# A minibinder against macrophage migration inhibitory factor

The starting design was a 94-residue minibinder that rested against macrophage migration inhibitory factor mainly through its first and third helices.

Target sequence: MPMFIVNTNVPRASVPEGFLSELTQQLAQATGKPAQYIAVHVVPDQLMTFSGTSDPCALCSLHSIGKIGGAQNRNYSKLLCGLLSDRLHISPDRVYINYYDMNAANVGWNGSTFA

Starting design: SYYQGYDGNHTDEDYEKFDRMAERFLRHIRYGHELLEQYKNTSSRRKKRRIARKLRKLVRKLRRMLRPYEGFNGQEELQVDLKILATFVNNAVN

This is the structural model for those sequences.
Amino acid sequence: MPMFIVNTNVPRASVPEGFLSELTQQLAQATGKPAQYIAVHVVPDQLMTFSGTSDPCALCSLHSIGKIGGAQNRNYSKLLCGLLSDRLHISPDRVYINYYDMNAANVGWNGSTFA
Amino acid sequence: SYYQGYDGNHTDEDYEKFDRMAERFLRHIRYGHELLEQYKNTSSRRKKRRIARKLRKLVRKLRRMLRPYEGFNGQEELQVDLKILATFVNNAVN
Repeated sequence: MPMFIVNTNVPRASVPEGFLSELTQQLAQATGKPAQYIAVHVVPDQLMTFSGTSDPCALCSLHSIGKIGGAQNRNYSKLLCGLLSDRLHISPDRVYINYYDMNAANVGWNGSTFA
Repeated sequence: SYYQGYDGNHTDEDYEKFDRMAERFLRHIRYGHELLEQYKNTSSRRKKRRIARKLRKLVRKLRRMLRPYEGFNGQEELQVDLKILATFVNNAVN
């Protein structure tokens, strides 16, 4: 159940068609989870600074039950920063991604938790 | 092996076996969702019943695949993946 969220000051109009689908497919490949288990949320037009400037930036989170760890997170950072750079034109040094390894009891779905 | 957060009961070799099983397990999960799509997209009652039997057998197989790895770091993650598939199977065929 990976959940990826991007908050960015990039305008809505600059988000290319198919970006959410591309994120979904790339995260499915990187996590080994079915694409059906992945949720992606892109929040453009946000009031943000990074290092004190309003140049393009992003604050992101990846929550998952498992598939979070040192080597995996380095691979996710390479993948996700690459997509943000290629598609939204955000420099990788203006992106923070927080990684959260979730307990199944702390994730709700289908009217219950995954515990 | 990434799952080697030591649990006090299993060797590195045990976790290498677990990793290979996890890869097969996830391929079977994806196959289960492909079968669910076929089930939804066919109008034939006979074909639906055949696919439903395949889906029920697949869920039982996946449960058996996990059973030897109870207590392994990462086994709970795979149980979550199976819970999602099993819920969709139950909703579709019941």

Binder helix 1 lay against the target's Gly32, Pro34, Gln36 and Tyr37. Helix 3 paired acidic side chains with target Lys33 and Lys67 and laid nonpolar ones against target Tyr37, Ile65, Trp109 and Phe114. Nothing was measured at the bench; all structures and changes in binding were computed.

## Helices 1 and 3

The first mutant, p.Arg30Asn, replaced a helix 1 arginine that hydrogen-bonded to the backbone of target Gly32 and rested on Pro34. Predicted binding was stronger, and the mutant became the current lead. Asparagine made the same contacts, so these did not explain the gain. A short, neutral side chain may have been better suited to the surroundings of positively charged target Lys33.

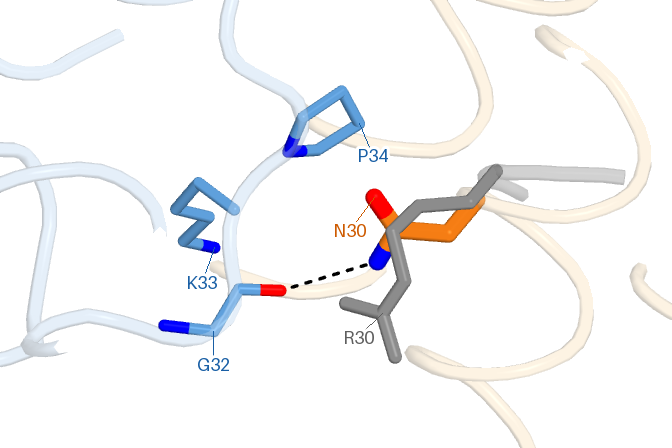
The p.Arg30Asn substitution, with the old side chain in gray, the new one in orange, and target Gly32, Lys33 and Pro34 in blue. These views use one predicted model apiece and draw its polar contacts as dashes; the text follows the consensus of the predictions, so the two can differ.

In helix 3, p.Ile84Met altered a residue nestled against target Tyr37, Trp109 and Phe114. This substitution strengthened predicted binding and was carried forward. Methionine kept those aromatic partners, and binder Phe88 now also reached target Tyr37. The flexible, unbranched chain probably fitted among the rings more easily.

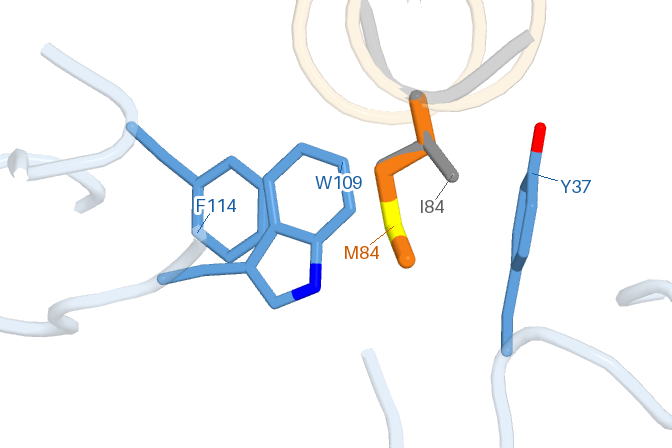
The p.Ile84Met substitution beside target Tyr37, Trp109 and Phe114.

Next door, p.Leu85Ala shortened a leucine that shared a backbone hydrogen bond with target Tyr37. The mutant was predicted to bind more weakly than the current lead. That bond survived, but binder Asn30 lost target Gly32 and Pro34, and binder Glu77 lost a contact it had been making with target Ile65. Leucine's bulk may have helped hold both helices in position.

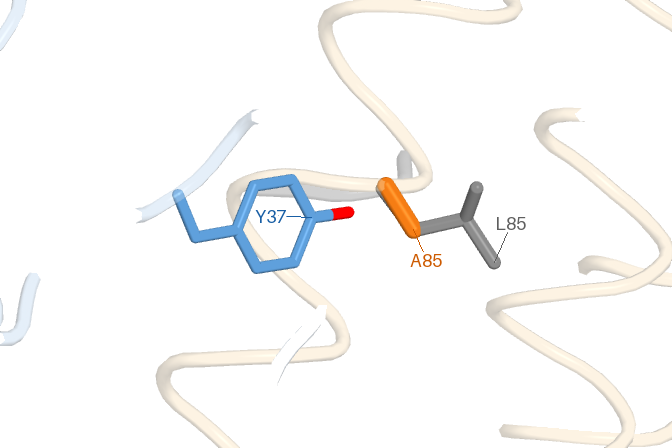
The p.Leu85Ala substitution beside target Tyr37.

With p.Glu76Trp, a large aromatic group replaced a helix 3 glutamate that lay against target Ala104. Weaker predicted binding followed. Tryptophan touched target Ala115 instead, and binder Glu77 parted from target Ile65, suggesting that the ring disturbed the local fit.

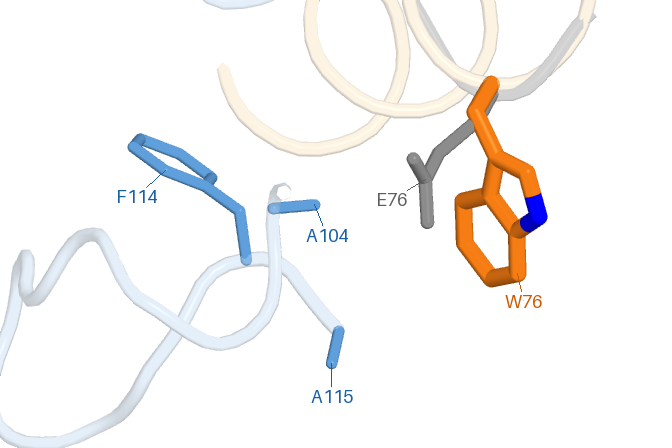
The p.Glu76Trp substitution with target Ala104, Phe114 and Ala115.

## The periphery and the N-terminal loop

The substitution p.Asp19Glu lengthened a helix 1 side chain that had no lasting contact with the target. Predicted binding was essentially unchanged. Glutamate likewise found no partner, as seemed reasonable for a conservative change away from the interface.

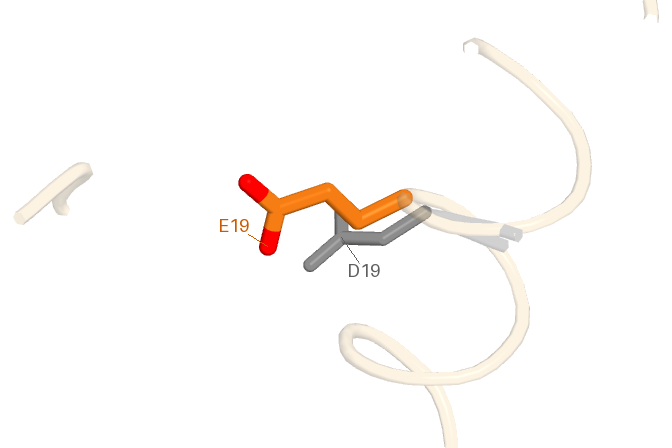
The p.Asp19Glu substitution, with no target residue near enough to be drawn.

In the binder's N-terminal loop, p.Tyr2Lys removed a ring that leaned on target Gln72. The mutant matched the current lead fairly closely in predicted binding. Lysine made no persistent target contact, which implied that the ring had contributed little.

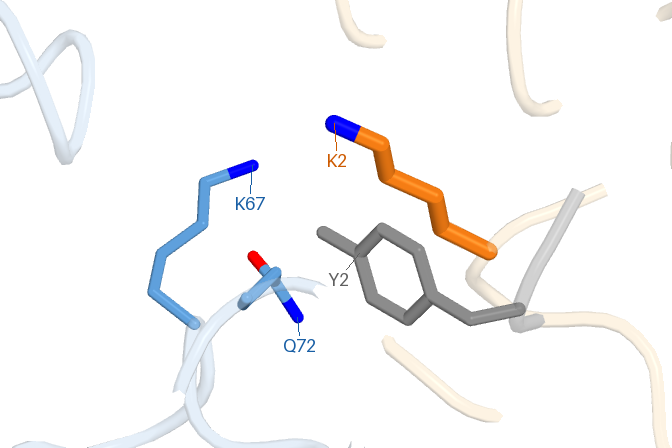
The p.Tyr2Lys substitution near target Lys67 and Gln72.

The mutant p.Tyr2Gln exchanged the same tyrosine, the partner of target Gln72, for a neutral amide. Binding was predicted to be about the same. Glutamine formed a hydrogen bond to target Lys67, but such a bond may barely repay the cost of displacing water and ordering a loop.

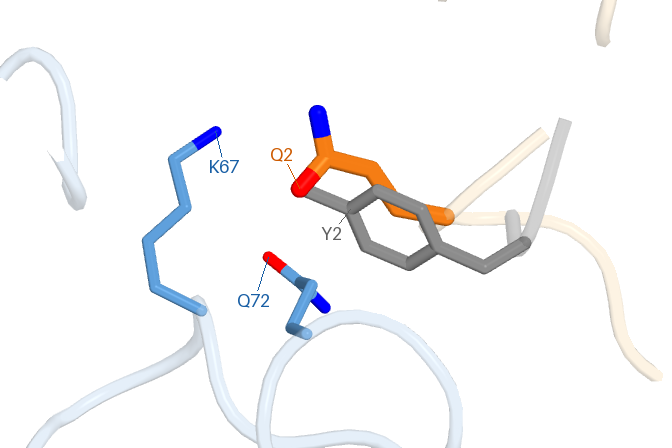
The p.Tyr2Gln substitution near target Lys67 and Gln72.

## Around target Lys33

The reversion p.Asn30Arg restored the original residue where asparagine engaged the target's Gly32 backbone and Pro34. Predicted binding weakened. Arginine again made the same contacts, so the preference for asparagine, perhaps a matter of charge or flexibility, held with binder Met84 present as well.

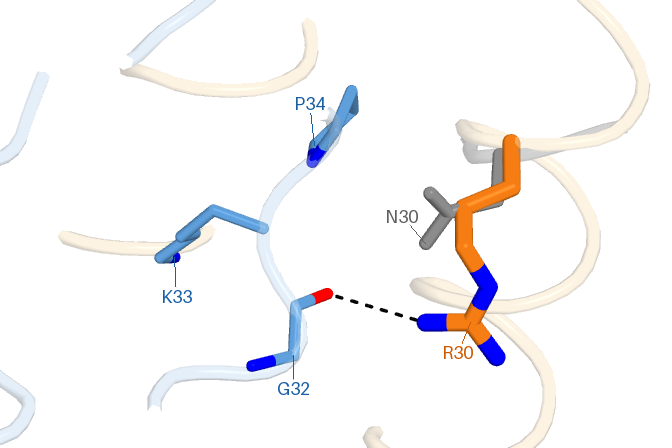
The p.Asn30Arg substitution beside target Gly32, Lys33 and Pro34.

In helix 3, p.Glu77Asn replaced a glutamate that formed salt bridges with target Lys33 and Lys67 and lay along Ile65 and Gly66. The result was far weaker predicted binding. Asparagine managed only a hydrogen bond to target Lys33, apparently lacking the charge and reach to engage both lysines.

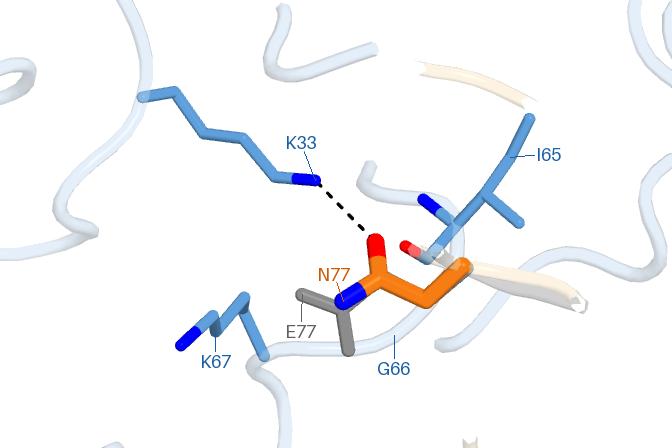
The p.Glu77Asn substitution with target Lys33, Ile65, Gly66 and Lys67.

One helical turn along, p.Asp81Pro removed an aspartate that sat against target Lys33 and Tyr37, with a salt bridge to the former and a backbone hydrogen bond to the latter. Predicted binding was much weaker. The binder could not be placed reliably on the target, so there were no new contacts to interpret. Besides removing the charge, proline probably distorted helix 3, since it has no backbone amide hydrogen to donate.

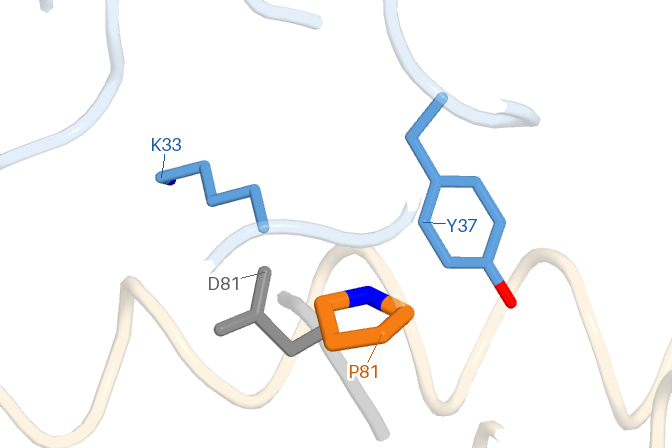
The p.Asp81Pro substitution with target Lys33 and Tyr37.

The mutant p.Asp81Tyr put an aromatic ring in place of that same partner of target Lys33 and Tyr37. It too was predicted to bind far more weakly, and its position on the target was uncertain. Tyrosine is compatible with a helix, so the lost charge, possibly compounded by crowding, was the likelier cause.

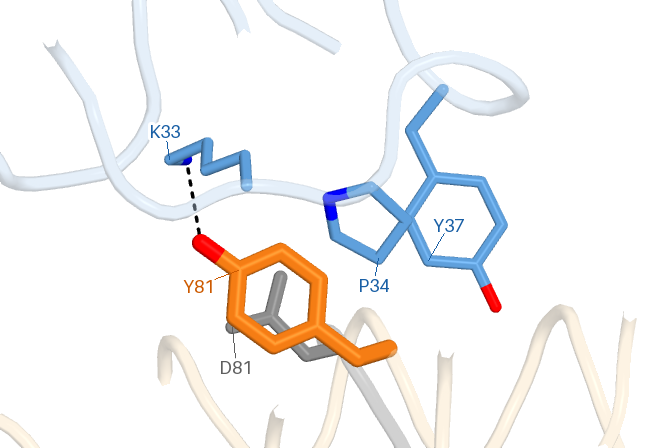
The p.Asp81Tyr substitution with target Lys33, Pro34 and Tyr37.

## From the loop to the nonpolar center

Back in the binder's loop, p.Tyr2Asn placed a short amide where tyrosine touched target Gln72. There was no appreciable change in predicted binding. Asparagine held no stable target contact, further evidence that this position mattered little, and the current lead kept Tyr2.

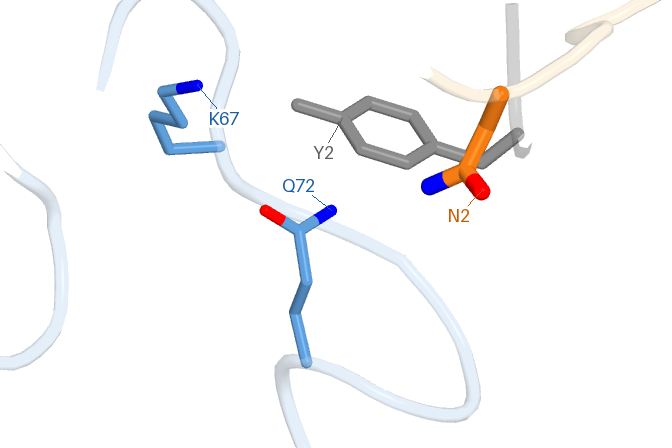
The p.Tyr2Asn substitution near target Lys67 and Gln72.

The substitution p.Val80Ile added one carbon to a helix 3 side chain seated on target Ile65 and Phe114. Predicted binding became far weaker. Isoleucine kept both partners and, along with binder Met84, reached target Met1. However, binder Asn30 lost its hydrogen bond to target Gly32, while binder Glu76 and Glu77 lost target Ala104 and Ile65, respectively. The larger residue may have overfilled a tight site and shifted the binder.

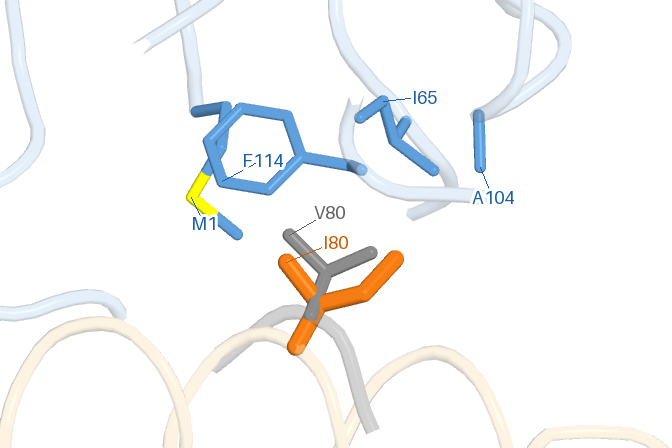
The p.Val80Ile substitution among target Met1, Ile65, Ala104 and Phe114.

## Around target Tyr37 and Trp109

With p.Leu85Thr, a small polar residue replaced the leucine linked to target Tyr37 by a backbone hydrogen bond. Relative to the current lead, predicted binding was weaker. Threonine kept that bond and added another to the same tyrosine, so the contacts did not account for the loss. As with alanine, the missing nonpolar bulk was a plausible cause.

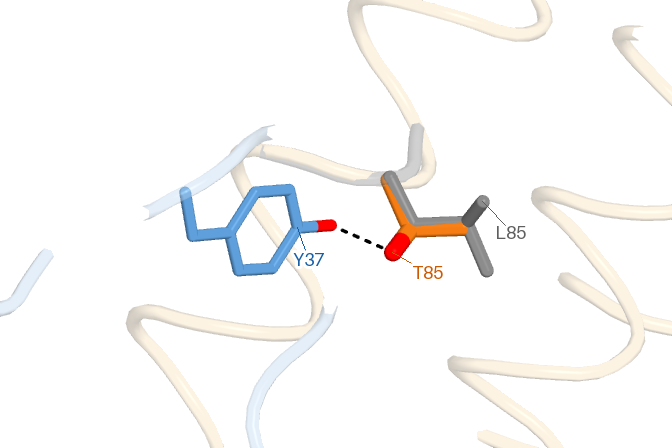
The p.Leu85Thr substitution beside target Tyr37.

In helix 1, p.His33Val replaced a binder histidine that touched target Pro34, Gln36 and Tyr37 and hydrogen-bonded to the tyrosine. Predicted binding was stronger, making this mutant the current lead. Valine gave up the hydrogen bond but retained the packing. A compact nonpolar group probably suited the proline and tyrosine rings and cost less to bury.

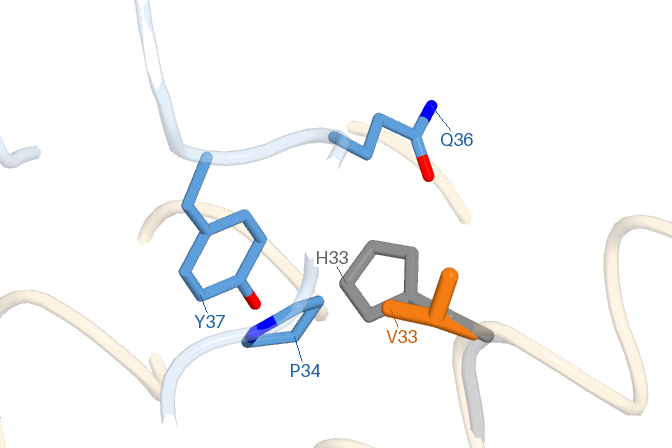
The p.His33Val substitution against target Pro34, Gln36 and Tyr37.

The mutant p.Thr87Ser removed a methyl group from a helix 3 residue resting on target Trp109. Predicted binding hardly moved, and threonine was retained. Serine still touched the tryptophan and gained a hydrogen bond to target Asn110, which may have been worth little or merely offset the lost methyl.

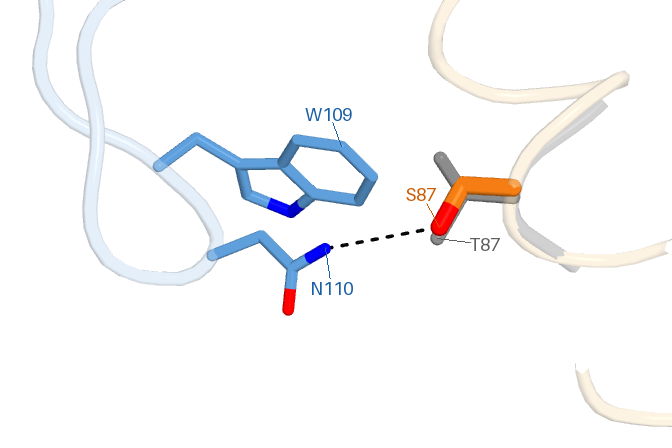
The p.Thr87Ser substitution beside target Trp109 and Asn110.

The substitution p.Asp81Leu put a nonpolar side chain of similar shape in place of the aspartate that engaged target Lys33 and Tyr37. Much weaker binding was predicted. Leucine preserved the packing and the backbone hydrogen bond but could not form a salt bridge, and binder Glu77 also lost its bridge to target Lys33. Together with proline and tyrosine, this pointed to a need for negative charge here.

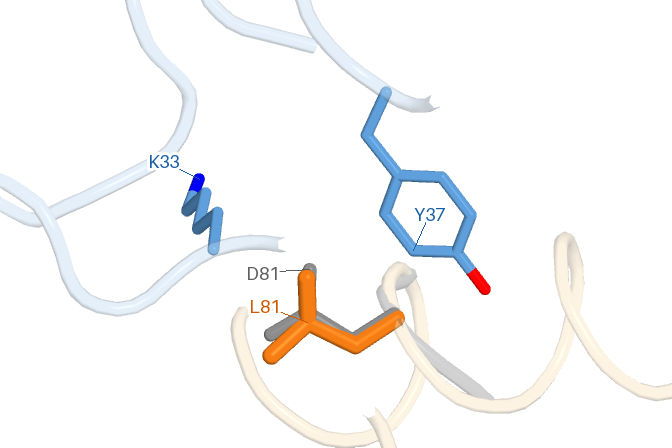
The p.Asp81Leu substitution with target Lys33 and Tyr37.

## The interface as a whole

The best design was p.Arg30Asn/p.His33Val/p.Ile84Met. Its predicted binding was far stronger than that of the starting design, and its interface was modelled with confidence.

Final design: SYYQGYDGNHTDEDYEKFDRMAERFLRHINYGVELLEQYKNTSSRRKKRRIARKLRKLVRKLRRMLRPYEGFNGQEELQVDLKMLATFVNNAVN

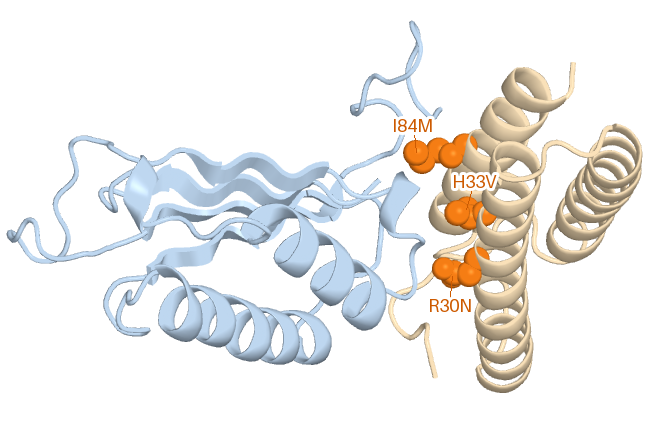
The final complex, with the target in pale blue, the binder in pale orange and the side chains that differ from the start as orange spheres.

The predictions favored a binder with an acidic patch beside a closely fitted nonpolar surface. On helix 3, this meant Glu77 and Asp81 facing the target's lysines, a small Val80 against target Ile65 and Phe114, a flexible Met84 among the target's aromatic rings, and a full-sized Leu85. On helix 1, it meant a short, neutral Asn30 near target Gly32 and a compact Val33 against target Pro34 and Tyr37.

Binder positions 2, 19 and 87 tolerated the substitutions tried, and added hydrogen bonds did not by themselves bring stronger predicted binding. The predictions argued against removing the acid at 77 or 81, enlarging 76 or 80, shrinking 85, or placing arginine at 30.